Engineer: The target is the bacterial large ribosomal subunit protein uL22: MQAAAKLRFARISAQKGRLVADQIRGLPVEQALNILSFSNKKGADLMKKLLDSAIANAENNEGADIDELKVASVMVDEGPTMKRIRARAKGRAARILKRTSHFTVIVSDK

The starting antibody Fv, numbered sequentially along each chain, is: VH: QVQLVQSGAEVKKPGASVKVSCKASGYLFDYYPIHWVRQAPGQRPEWMGWIKPKNGETKYSQKFQDRVNLTRDTSASTVFMELINLRFEDTAIYYCIRGKSFNPWGQGTLVTVSS VL: EIVLTQSPLSLPVTLGQPASISCRSSQDLENKNGYTLLNWFQQRPGQSPRRLIYKASKRDSGVPDRFSGSGSGTDFTLRISRVEAEDIGVYYCMQNYEDPATFGQGTRLEIK

Predicted starting complex, target first:
Amino acid sequence: MQAAAKLRFARISAQKGRLVADQIRGLPVEQALNILSFSNKKGADLMKKLLDSAIANAENNEGADIDELKVASVMVDEGPTMKRIRARAKGRAARILKRTSHFTVIVSDK
Amino acid sequence: QVQLVQSGAEVKKPGASVKVSCKASGYLFDYYPIHWVRQAPGQRPEWMGWIKPKNGETKYSQKFQDRVNLTRDTSASTVFMELINLRFEDTAIYYCIRGKSFNPWGQGTLVTVSS
Amino acid sequence: EIVLTQSPLSLPVTLGQPASISCRSSQDLENKNGYTLLNWFQQRPGQSPRRLIYKASKRDSGVPDRFSGSGSGTDFTLRISRVEAEDIGVYYCMQNYEDPATFGQGTRLEIK
Repeated sequence: MQAAAKLRFARISAQKGRLVADQIRGLPVEQALNILSFSNKKGADLMKKLLDSAIANAENNEGADIDELKVASVMVDEGPTMKRIRARAKGRAARILKRTSHFTVIVSDK
Repeated sequence: QVQLVQSGAEVKKPGASVKVSCKASGYLFDYYPIHWVRQAPGQRPEWMGWIKPKNGETKYSQKFQDRVNLTRDTSASTVFMELINLRFEDTAIYYCIRGKSFNPWGQGTLVTVSS
Repeated sequence: EIVLTQSPLSLPVTLGQPASISCRSSQDLENKNGYTLLNWFQQRPGQSPRRLIYKASKRDSGVPDRFSGSGSGTDFTLRISRVEAEDIGVYYCMQNYEDPATFGQGTRLEIK
């Protein structure tokens, strides 16, 4: 069986998100949760919440046992880039790009 | 190593109550429900209920719902089973058990109800 | 409630010989994902139960390969290919298909 969770418009670049995704792809969910819990990266907190949601979906909807679950897939897609204006010294302004991304986590017992 | 360690054996009189503790270690406590099962001498195990440590949600067997209360202390990774208004037929070994597929079991707590 | 019926209830065996224990369920134990939610436990004298088999046929880690589970639907079998002295105890089938979880009556395995 499989269960998924998605997070759209995460305030993190897809590049940074993929670094976190690569750390947990294919691992048993307990091991993945431990890695994410000890990481100081912003993407790890977001991914942990998402993985928690996928696990809950597997338990509630499919009756899965967490002992048998692993991170079958983690996908990180580029989302919209938001433009922000930030004031600089003496009335100058700078354009700052705020990237977003979309995360998908799939857990499976197969 | 995953462990469930239960409190020690108890002797109680009819009408009293008992509270058995179950301390979990070696796994993610919040992610697994804890089931409680009892086994009277020479009998098959009998399911009493479960508790979800994350939110405290419980479900009880119809047989025990008026007499059993399951609680947890998440800071101590511990669950508790309280059974009130004890009867002679409540004499049994009580087990806490991790997860839907019942693995592992605690070592058991003998509760003897004797006058 | 789902009723599980084991046979035999007492099983004397000779060391080194095979043993088979049957469990019949009052209803089909296959869930919507195709998993059959029937388990086998071993309870040695004076000990808590130990899981041997889950999902009808999957052996738990650390369980010797002389133990095997089979069956589907409502009829299930636990086999021990060569009984050893350490196998003495009571064996239970259990369903986790629905609450309340229920157990068979148990099969007491003894050496002749």

Analyst: All structures and binding effects discussed here are predicted by computation, not measured in a laboratory.

Engineer: What does H:L28F do in CDR-H1?

Analyst: It underperforms the starting design, our baseline, in silico. H:Leu28 rests against the target's helical Glu30 and Leu33, and its backbone hydrogen-bonds to Glu30. Phenylalanine still meets both and reaches the target's Asn34, but the hydrogen bond disappears, perhaps because the larger ring displaces the loop.

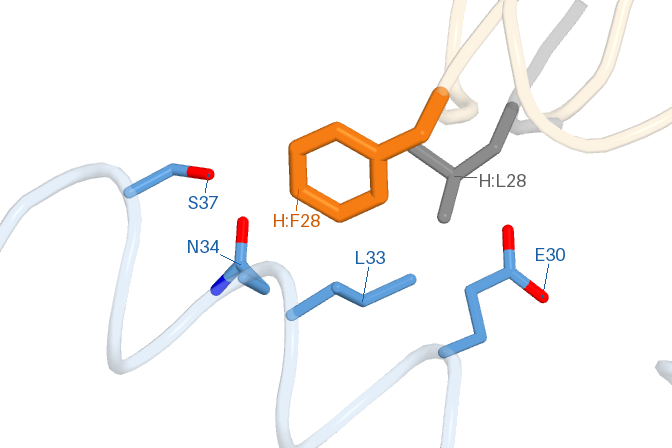
H:L28F beside the target's Glu30, Leu33, Asn34 and Ser37, with the old side chain gray, the new one orange and target residues blue. These views use one predicted model apiece and draw its polar contacts as dashes; a bond that most other predictions lack is treated as absent in the text.

Engineer: How about H:G26L, in the same loop?

Analyst: That is predicted to weaken binding severely. H:Gly26 only grazes the target's Glu30, yet with leucine there the complex cannot be modelled reliably. Glycine allows backbone shapes that other residues resist, and the loop may need one.

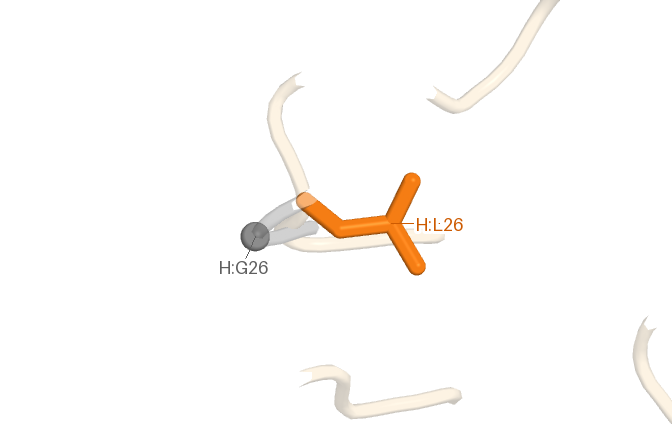
H:G26L overlaid on the baseline pose, with no target residue close enough to show.

Engineer: And a smaller side chain there, with H:G26V?

Analyst: It also falls far below the baseline in silico, again without a dependable binding arrangement. Valine is shorter than leucine, but it branches close to the backbone and restricts it. Together, the two designs suggest that this position needs glycine's flexibility or tiny size.

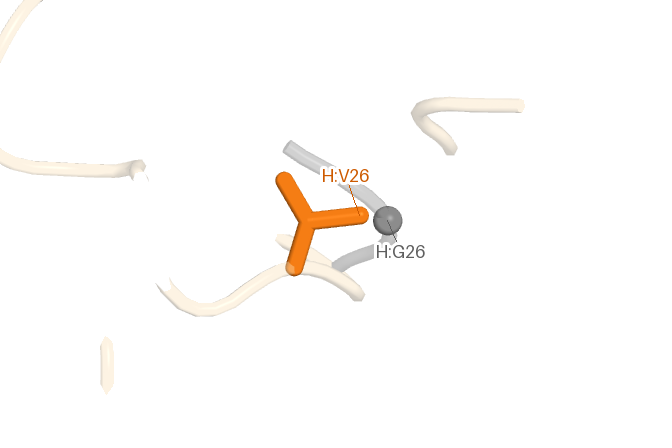
H:G26V superimposed on the baseline pose, with no target residue within drawing range.

Engineer: What happens with H:Y31W?

Analyst: Predicted binding weakens. H:Tyr31 in CDR-H1 lies against the target's Leu33, Asp52, Ile55 and Ile66, and hydrogen-bonds to Asp52. Tryptophan keeps those neighbors but loses that bond, and L:Lys32 loses its bond to the backbone of the target's Asn61. The site seems to suit a ring that covers hydrophobic residues while offering a hydroxyl to the acid.

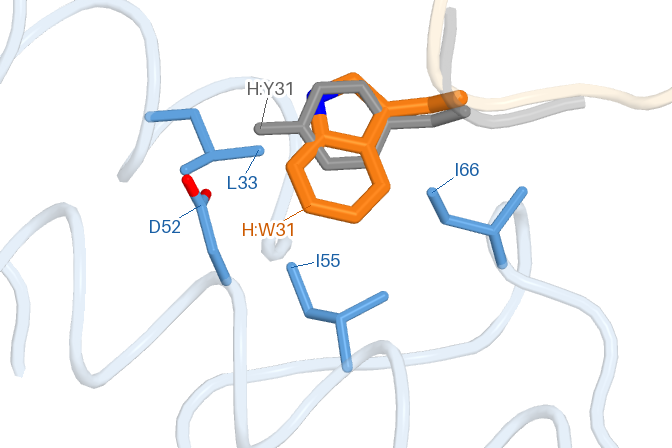
H:Y31W among the target's Leu33, Asp52, Ile55 and Ile66.

Engineer: Does H:K54G in CDR-H2 change anything?

Analyst: The design performs about the same as the baseline in silico. Neither lysine nor glycine makes a lasting contact with the target here, which probably explains the tolerance. H:Tyr31 picks up a hydrogen bond to the target's Lys48, to no evident benefit, and the edit is not kept.

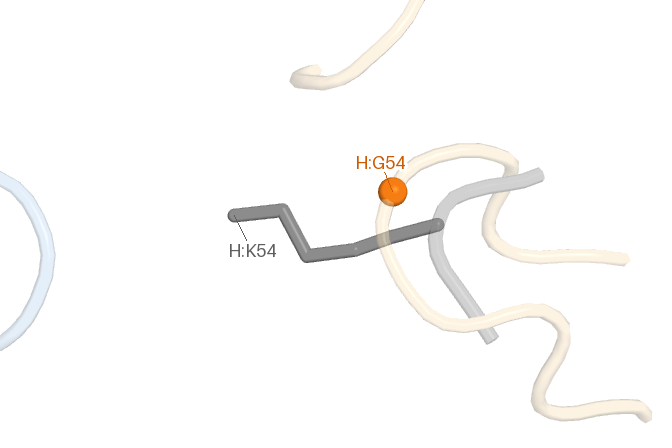
H:K54G, with no target residue near enough to appear.

Engineer: How does H:L28Q fare?

Analyst: It underperforms by a wide margin in silico. The contacts of H:Leu28 with the target's Glu30 and Leu33 give way to an uncertain complex. A polar amide is probably a poor partner for the target's leucine. Given the phenylalanine result, both greasiness and shape appear to matter.

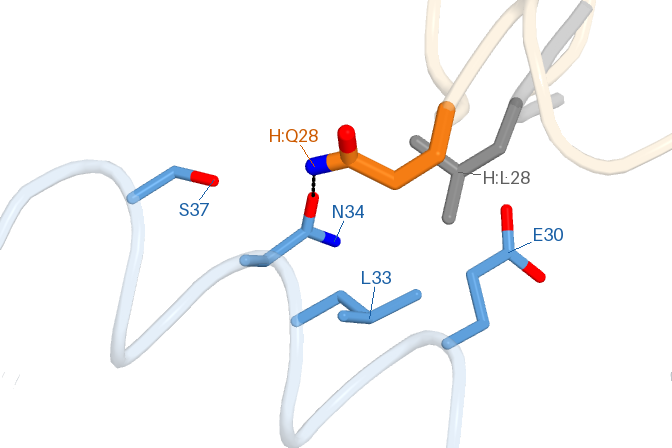
H:L28Q near the target's Glu30, Leu33, Asn34 and Ser37.

Engineer: What about H:R98G in CDR-H3?

Analyst: Binding is predicted to weaken drastically. H:Arg98 forms a salt bridge with the target's helical Asp67. Glycine cannot supply that, and no trustworthy pose emerges. The charge pair may anchor the interface, though removing so large a side chain could also unsettle the loop.

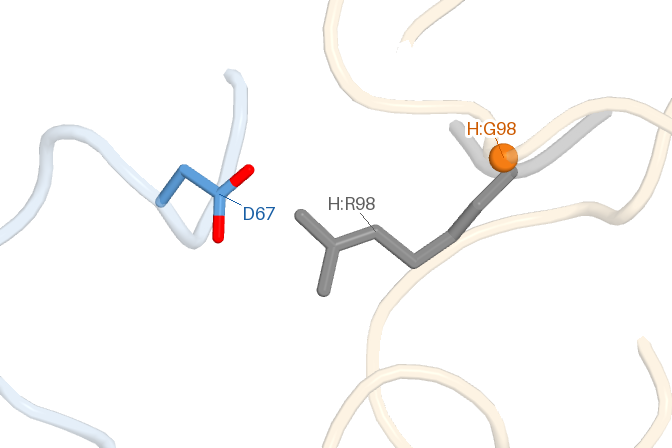
H:R98G laid over the baseline pose, beside the target's Asp67.

Engineer: In the light chain, what comes of L:N96Y?

Analyst: It outperforms the baseline in silico and takes its place. Neither asparagine nor tyrosine at this CDR-L3 position touches the target consistently, but H:Lys100 now leans against the target's Gly63. The ring might help position CDR-H3, although the contacts do not establish why the design improves.

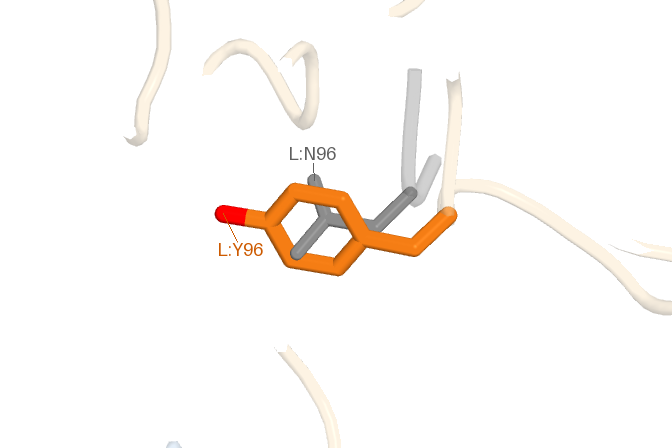
L:N96Y, with no target residue close enough to draw.

Engineer: With L:Tyr96 in place, what does H:S101D do?

Analyst: The prediction is much weaker binding. H:Ser101 in CDR-H3 hydrogen-bonds to Asp65 in a target loop, while the aspartate design has no reliable placement on the target. Swapping a hydroxyl donor for a negative charge probably turns attraction into repulsion.

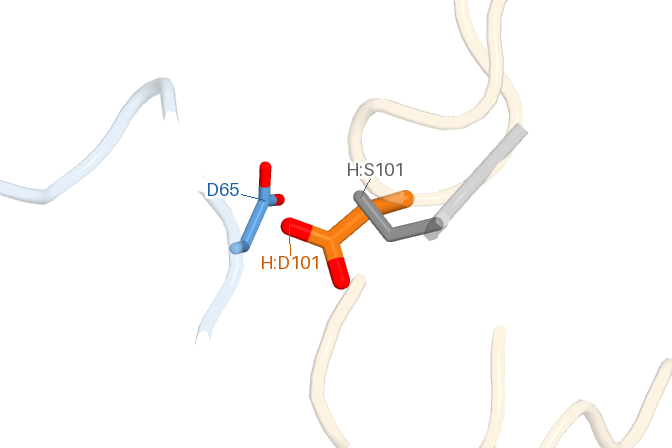
H:S101D overlaid on the baseline pose, next to the target's Asp65.

Engineer: And L:K55R in CDR-L2?

Analyst: This one underperforms in silico. L:Lys55 forms a salt bridge with the target's Glu68, and arginine bridges to both Glu68 and Asp109. Other light-chain contacts appear too, including a salt bridge from L:Arg51 to the target's Asp65. However, H:Tyr32 loses its hydrogen bond to the target's Glu30 and its packing against Asp67, and H:Lys100 leaves Gly63. The light chain's gains may come at the heavy chain's expense.

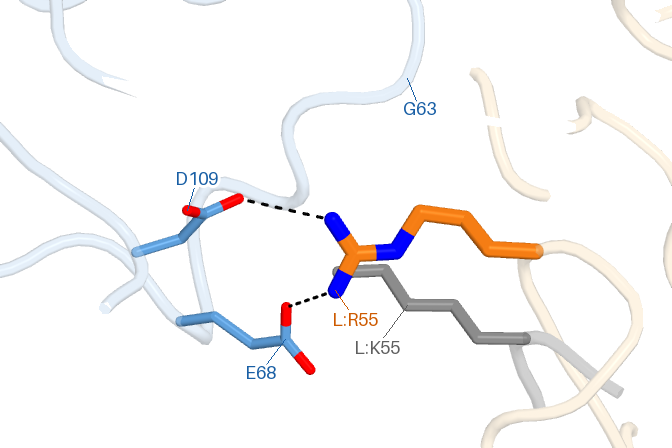
L:K55R with the target's Gly63, Glu68 and Asp109.

Engineer: What is the effect of H:Y32H?

Analyst: It is predicted to strengthen binding, and it joins L:N96Y in the baseline. H:Tyr32 in CDR-H1 hydrogen-bonds to the target's Glu30 and Asp67 and sits against Ile66 and Asp67. Histidine retains only the Glu30 bond and the Ile66 contact. H:Lys100 settles against the target's Asp65, while H:Lys52, L:Asn33 and L:Tyr35 lose hydrogen bonds. The smaller polar ring may fit better between the acids, but the contacts alone do not explain the gain.

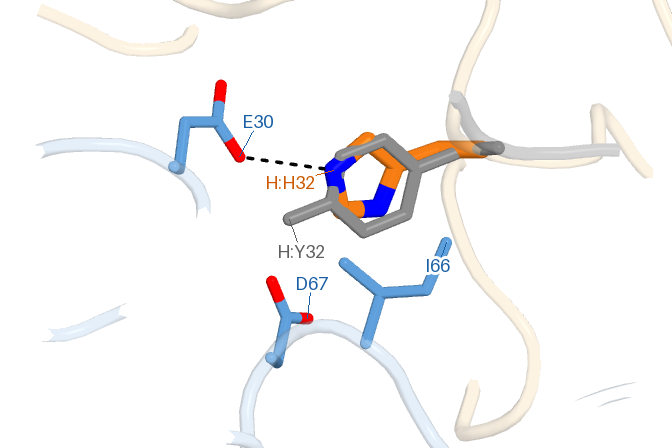
H:Y32H beside the target's Glu30, Ile66 and Asp67.

Engineer: How does the same swap go nearby, with H:Y27H?

Analyst: There it weakens predicted binding. H:Tyr27 just brushes the target's Glu30, whereas histidine lies against Asn34 and Phe38. H:Lys54 gains a salt bridge to the target's Asp52, and L:Asn33 and L:Tyr35 regain their hydrogen bonds. But H:Leu28 loses its backbone bond to the target's Glu30, and H:Lys100 leaves Asp65. That backbone bond also vanishes with H:L28F, which suggests it is worth protecting.

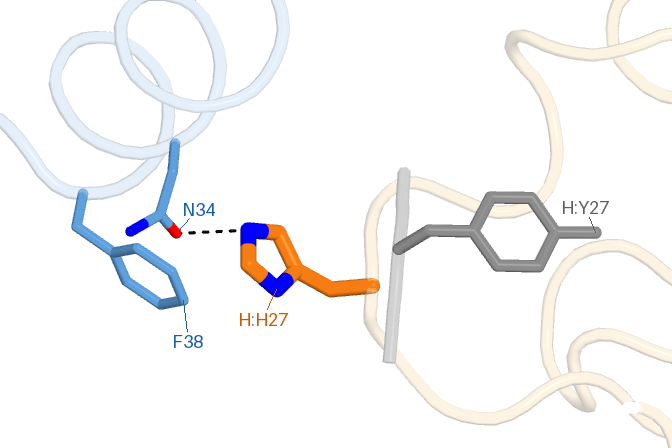
H:Y27H near the target's Asn34 and Phe38, with the old binder laid onto the new pose.

Engineer: What does H:R98K give?

Analyst: Predicted binding is essentially unchanged, so arginine stays. Lysine preserves the salt bridge to the target's Asp67. Set beside the glycine design, this suggests that the position needs a long, positively charged side chain, and that either kind will serve.

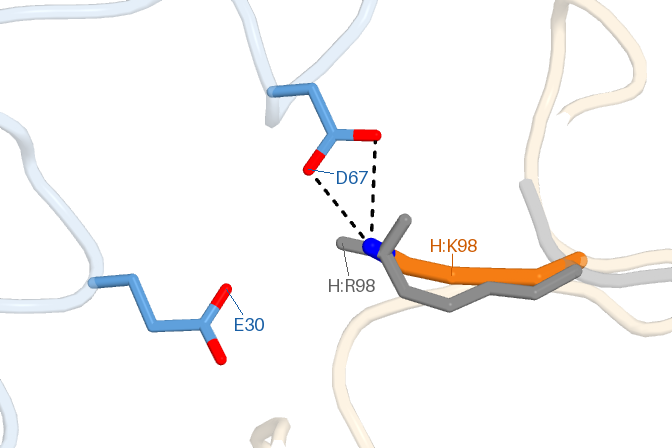
H:R98K with the target's Glu30 and Asp67.

Engineer: What about a framework position, with L:Y54K?

Analyst: It comes out level with the baseline in silico and is not adopted. L:Tyr54 has only a glancing contact with the target's Glu68, and lysine turns that into a salt bridge. An exposed charge pair may gain little over contact with water, particularly as L:Lys55 already partners this glutamate in the baseline.

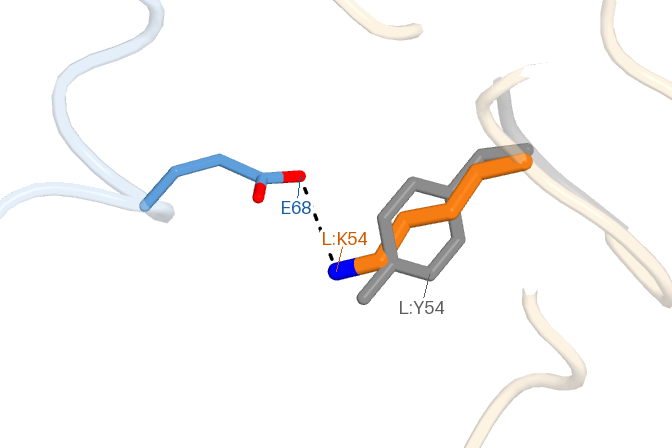
L:Y54K next to the target's Glu68.

Engineer: And the opposite charge, L:Y54D?

Analyst: Again there is no appreciable change in predicted binding, and the baseline stands. Aspartate sits near the like charges of the target's Asp65 and Glu68, but L:Lys55 gains a salt bridge to Asp65, and L:Lys58 one to Glu68. These lysines may offset the repulsion, or the position may simply matter little.

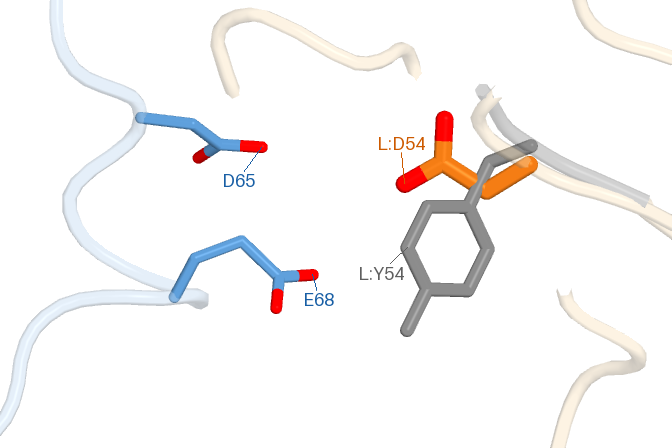
L:Y54D near the target's Asp65 and Glu68.

Engineer: How does L:L37Y in CDR-L1 turn out?

Analyst: It outperforms the baseline in silico and is carried forward. L:Leu37 has no persistent target contact, while tyrosine hydrogen-bonds to the backbone of the target's loop residue Gly63. L:Asn31 gains a bond to the backbone of the target's Glu62, L:Asn33 to Glu62, and L:Tyr35 to the backbone of Met1, though L:Asn33 stops resting on Met1. The longer, hydroxyl-tipped side chain probably spans a gap and steadies the whole loop.

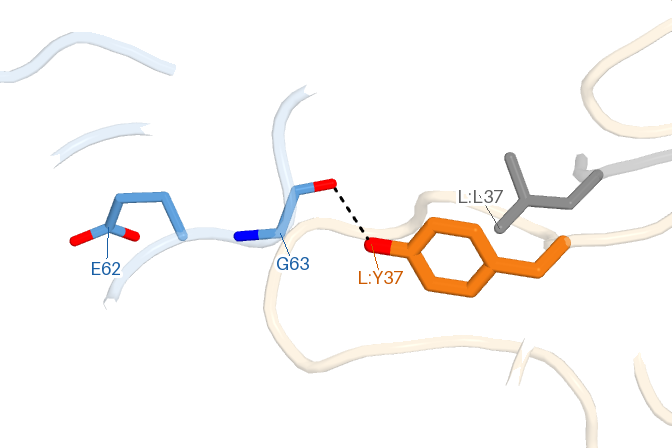
L:L37Y beside the target's Glu62 and Gly63.

Engineer: On that baseline, what does L:Y54F do?

Analyst: It makes no real difference in silico, so tyrosine remains. Phenylalanine lies more fully against the target's Glu68 than tyrosine does. With positive, negative and nonpolar replacements all tolerated, this position seems to contribute little.

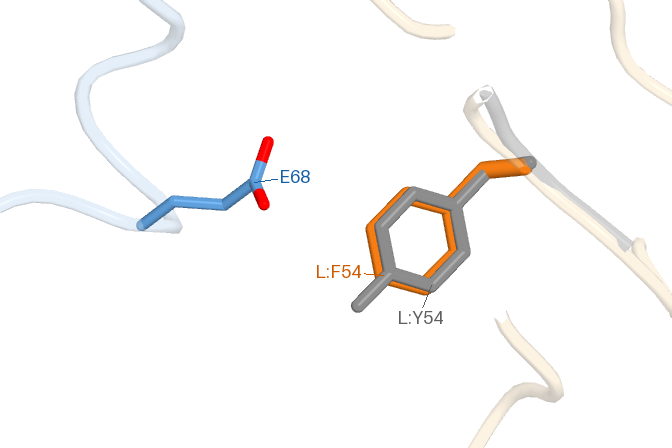
L:Y54F next to the target's Glu68.

Engineer: What follows from H:K100T in CDR-H3?

Analyst: The edit is predicted to weaken binding. H:Lys100 lies along the target's Ala64 and Asp65, where threonine keeps no regular contact. L:Tyr54 gains packing and a hydrogen bond with the target's Glu68, but that does not compensate. Threonine is probably too short, and it also removes a positive charge near an acidic loop.

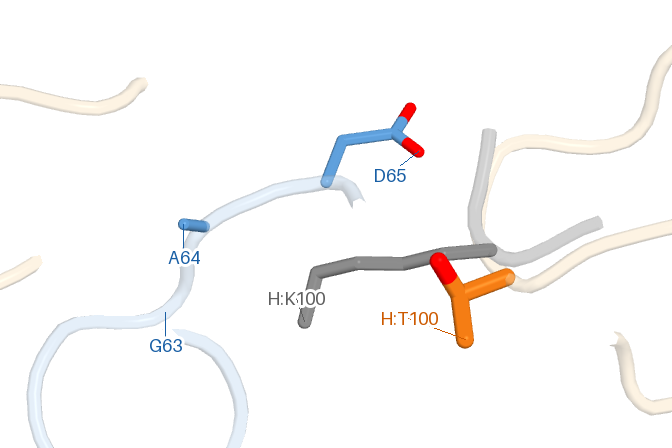
H:K100T with the target's Gly63, Ala64 and Asp65.

Engineer: Which design is best overall?

Analyst: The one combining L:N96Y, H:Y32H and L:L37Y. It far outperforms the starting design in silico, and its interface is predicted with confidence. Its sequence is: VH: QVQLVQSGAEVKKPGASVKVSCKASGYLFDYHPIHWVRQAPGQRPEWMGWIKPKNGETKYSQKFQDRVNLTRDTSASTVFMELINLRFEDTAIYYCIRGKSFNPWGQGTLVTVSS VL: EIVLTQSPLSLPVTLGQPASISCRSSQDLENKNGYTYLNWFQQRPGQSPRRLIYKASKRDSGVPDRFSGSGSGTDFTLRISRVEAEDIGVYYCMQYYEDPATFGQGTRLEIK

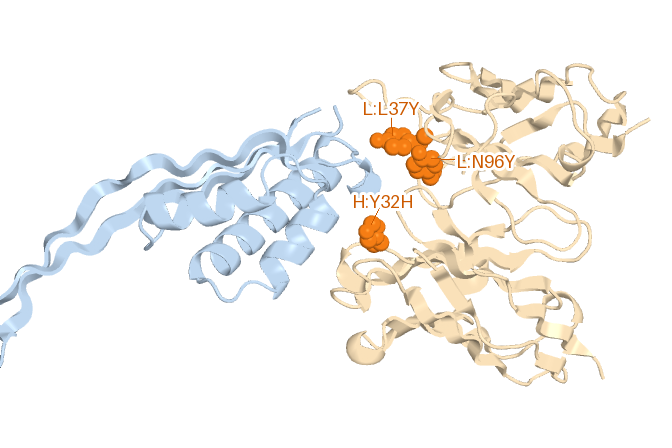
The whole final complex, with the target pale blue, the binder pale orange and side chains that differ from the start as orange spheres.

Engineer: So what does this target want from a binder?

Analyst: The predictions favor positive charges and hydrogen-bond donors facing its acidic surface. That means arginine or lysine at H:98 for the target's Asp67, serine at H:101 for Asp65, and a long lysine at H:100 along Ala64 and Asp65. In the light chain, L:Lys32 pairs with the target's Glu62, lysine is preferred to arginine at L:55 facing Glu68, and tyrosine at L:37 reaches the Gly63 backbone. Tyrosine is also favored at L:96, apparently indirectly.

Around the target's Glu30, Leu33 and Ile66, they favor a closely fitted CDR-H1: glycine at H:26, tyrosine at H:27, leucine at H:28 with its backbone bond intact, tyrosine at H:31 bonding to the target's Asp52, and histidine at H:32.

They disfavor leucine or valine at H:26, a polar amide at H:28, bulkier side chains at H:28 or H:31, an acid at H:101, and short, uncharged residues at H:98 or H:100. L:54 is tolerant but offers no predicted gain, and extra contacts often fail to help when they displace those already in place.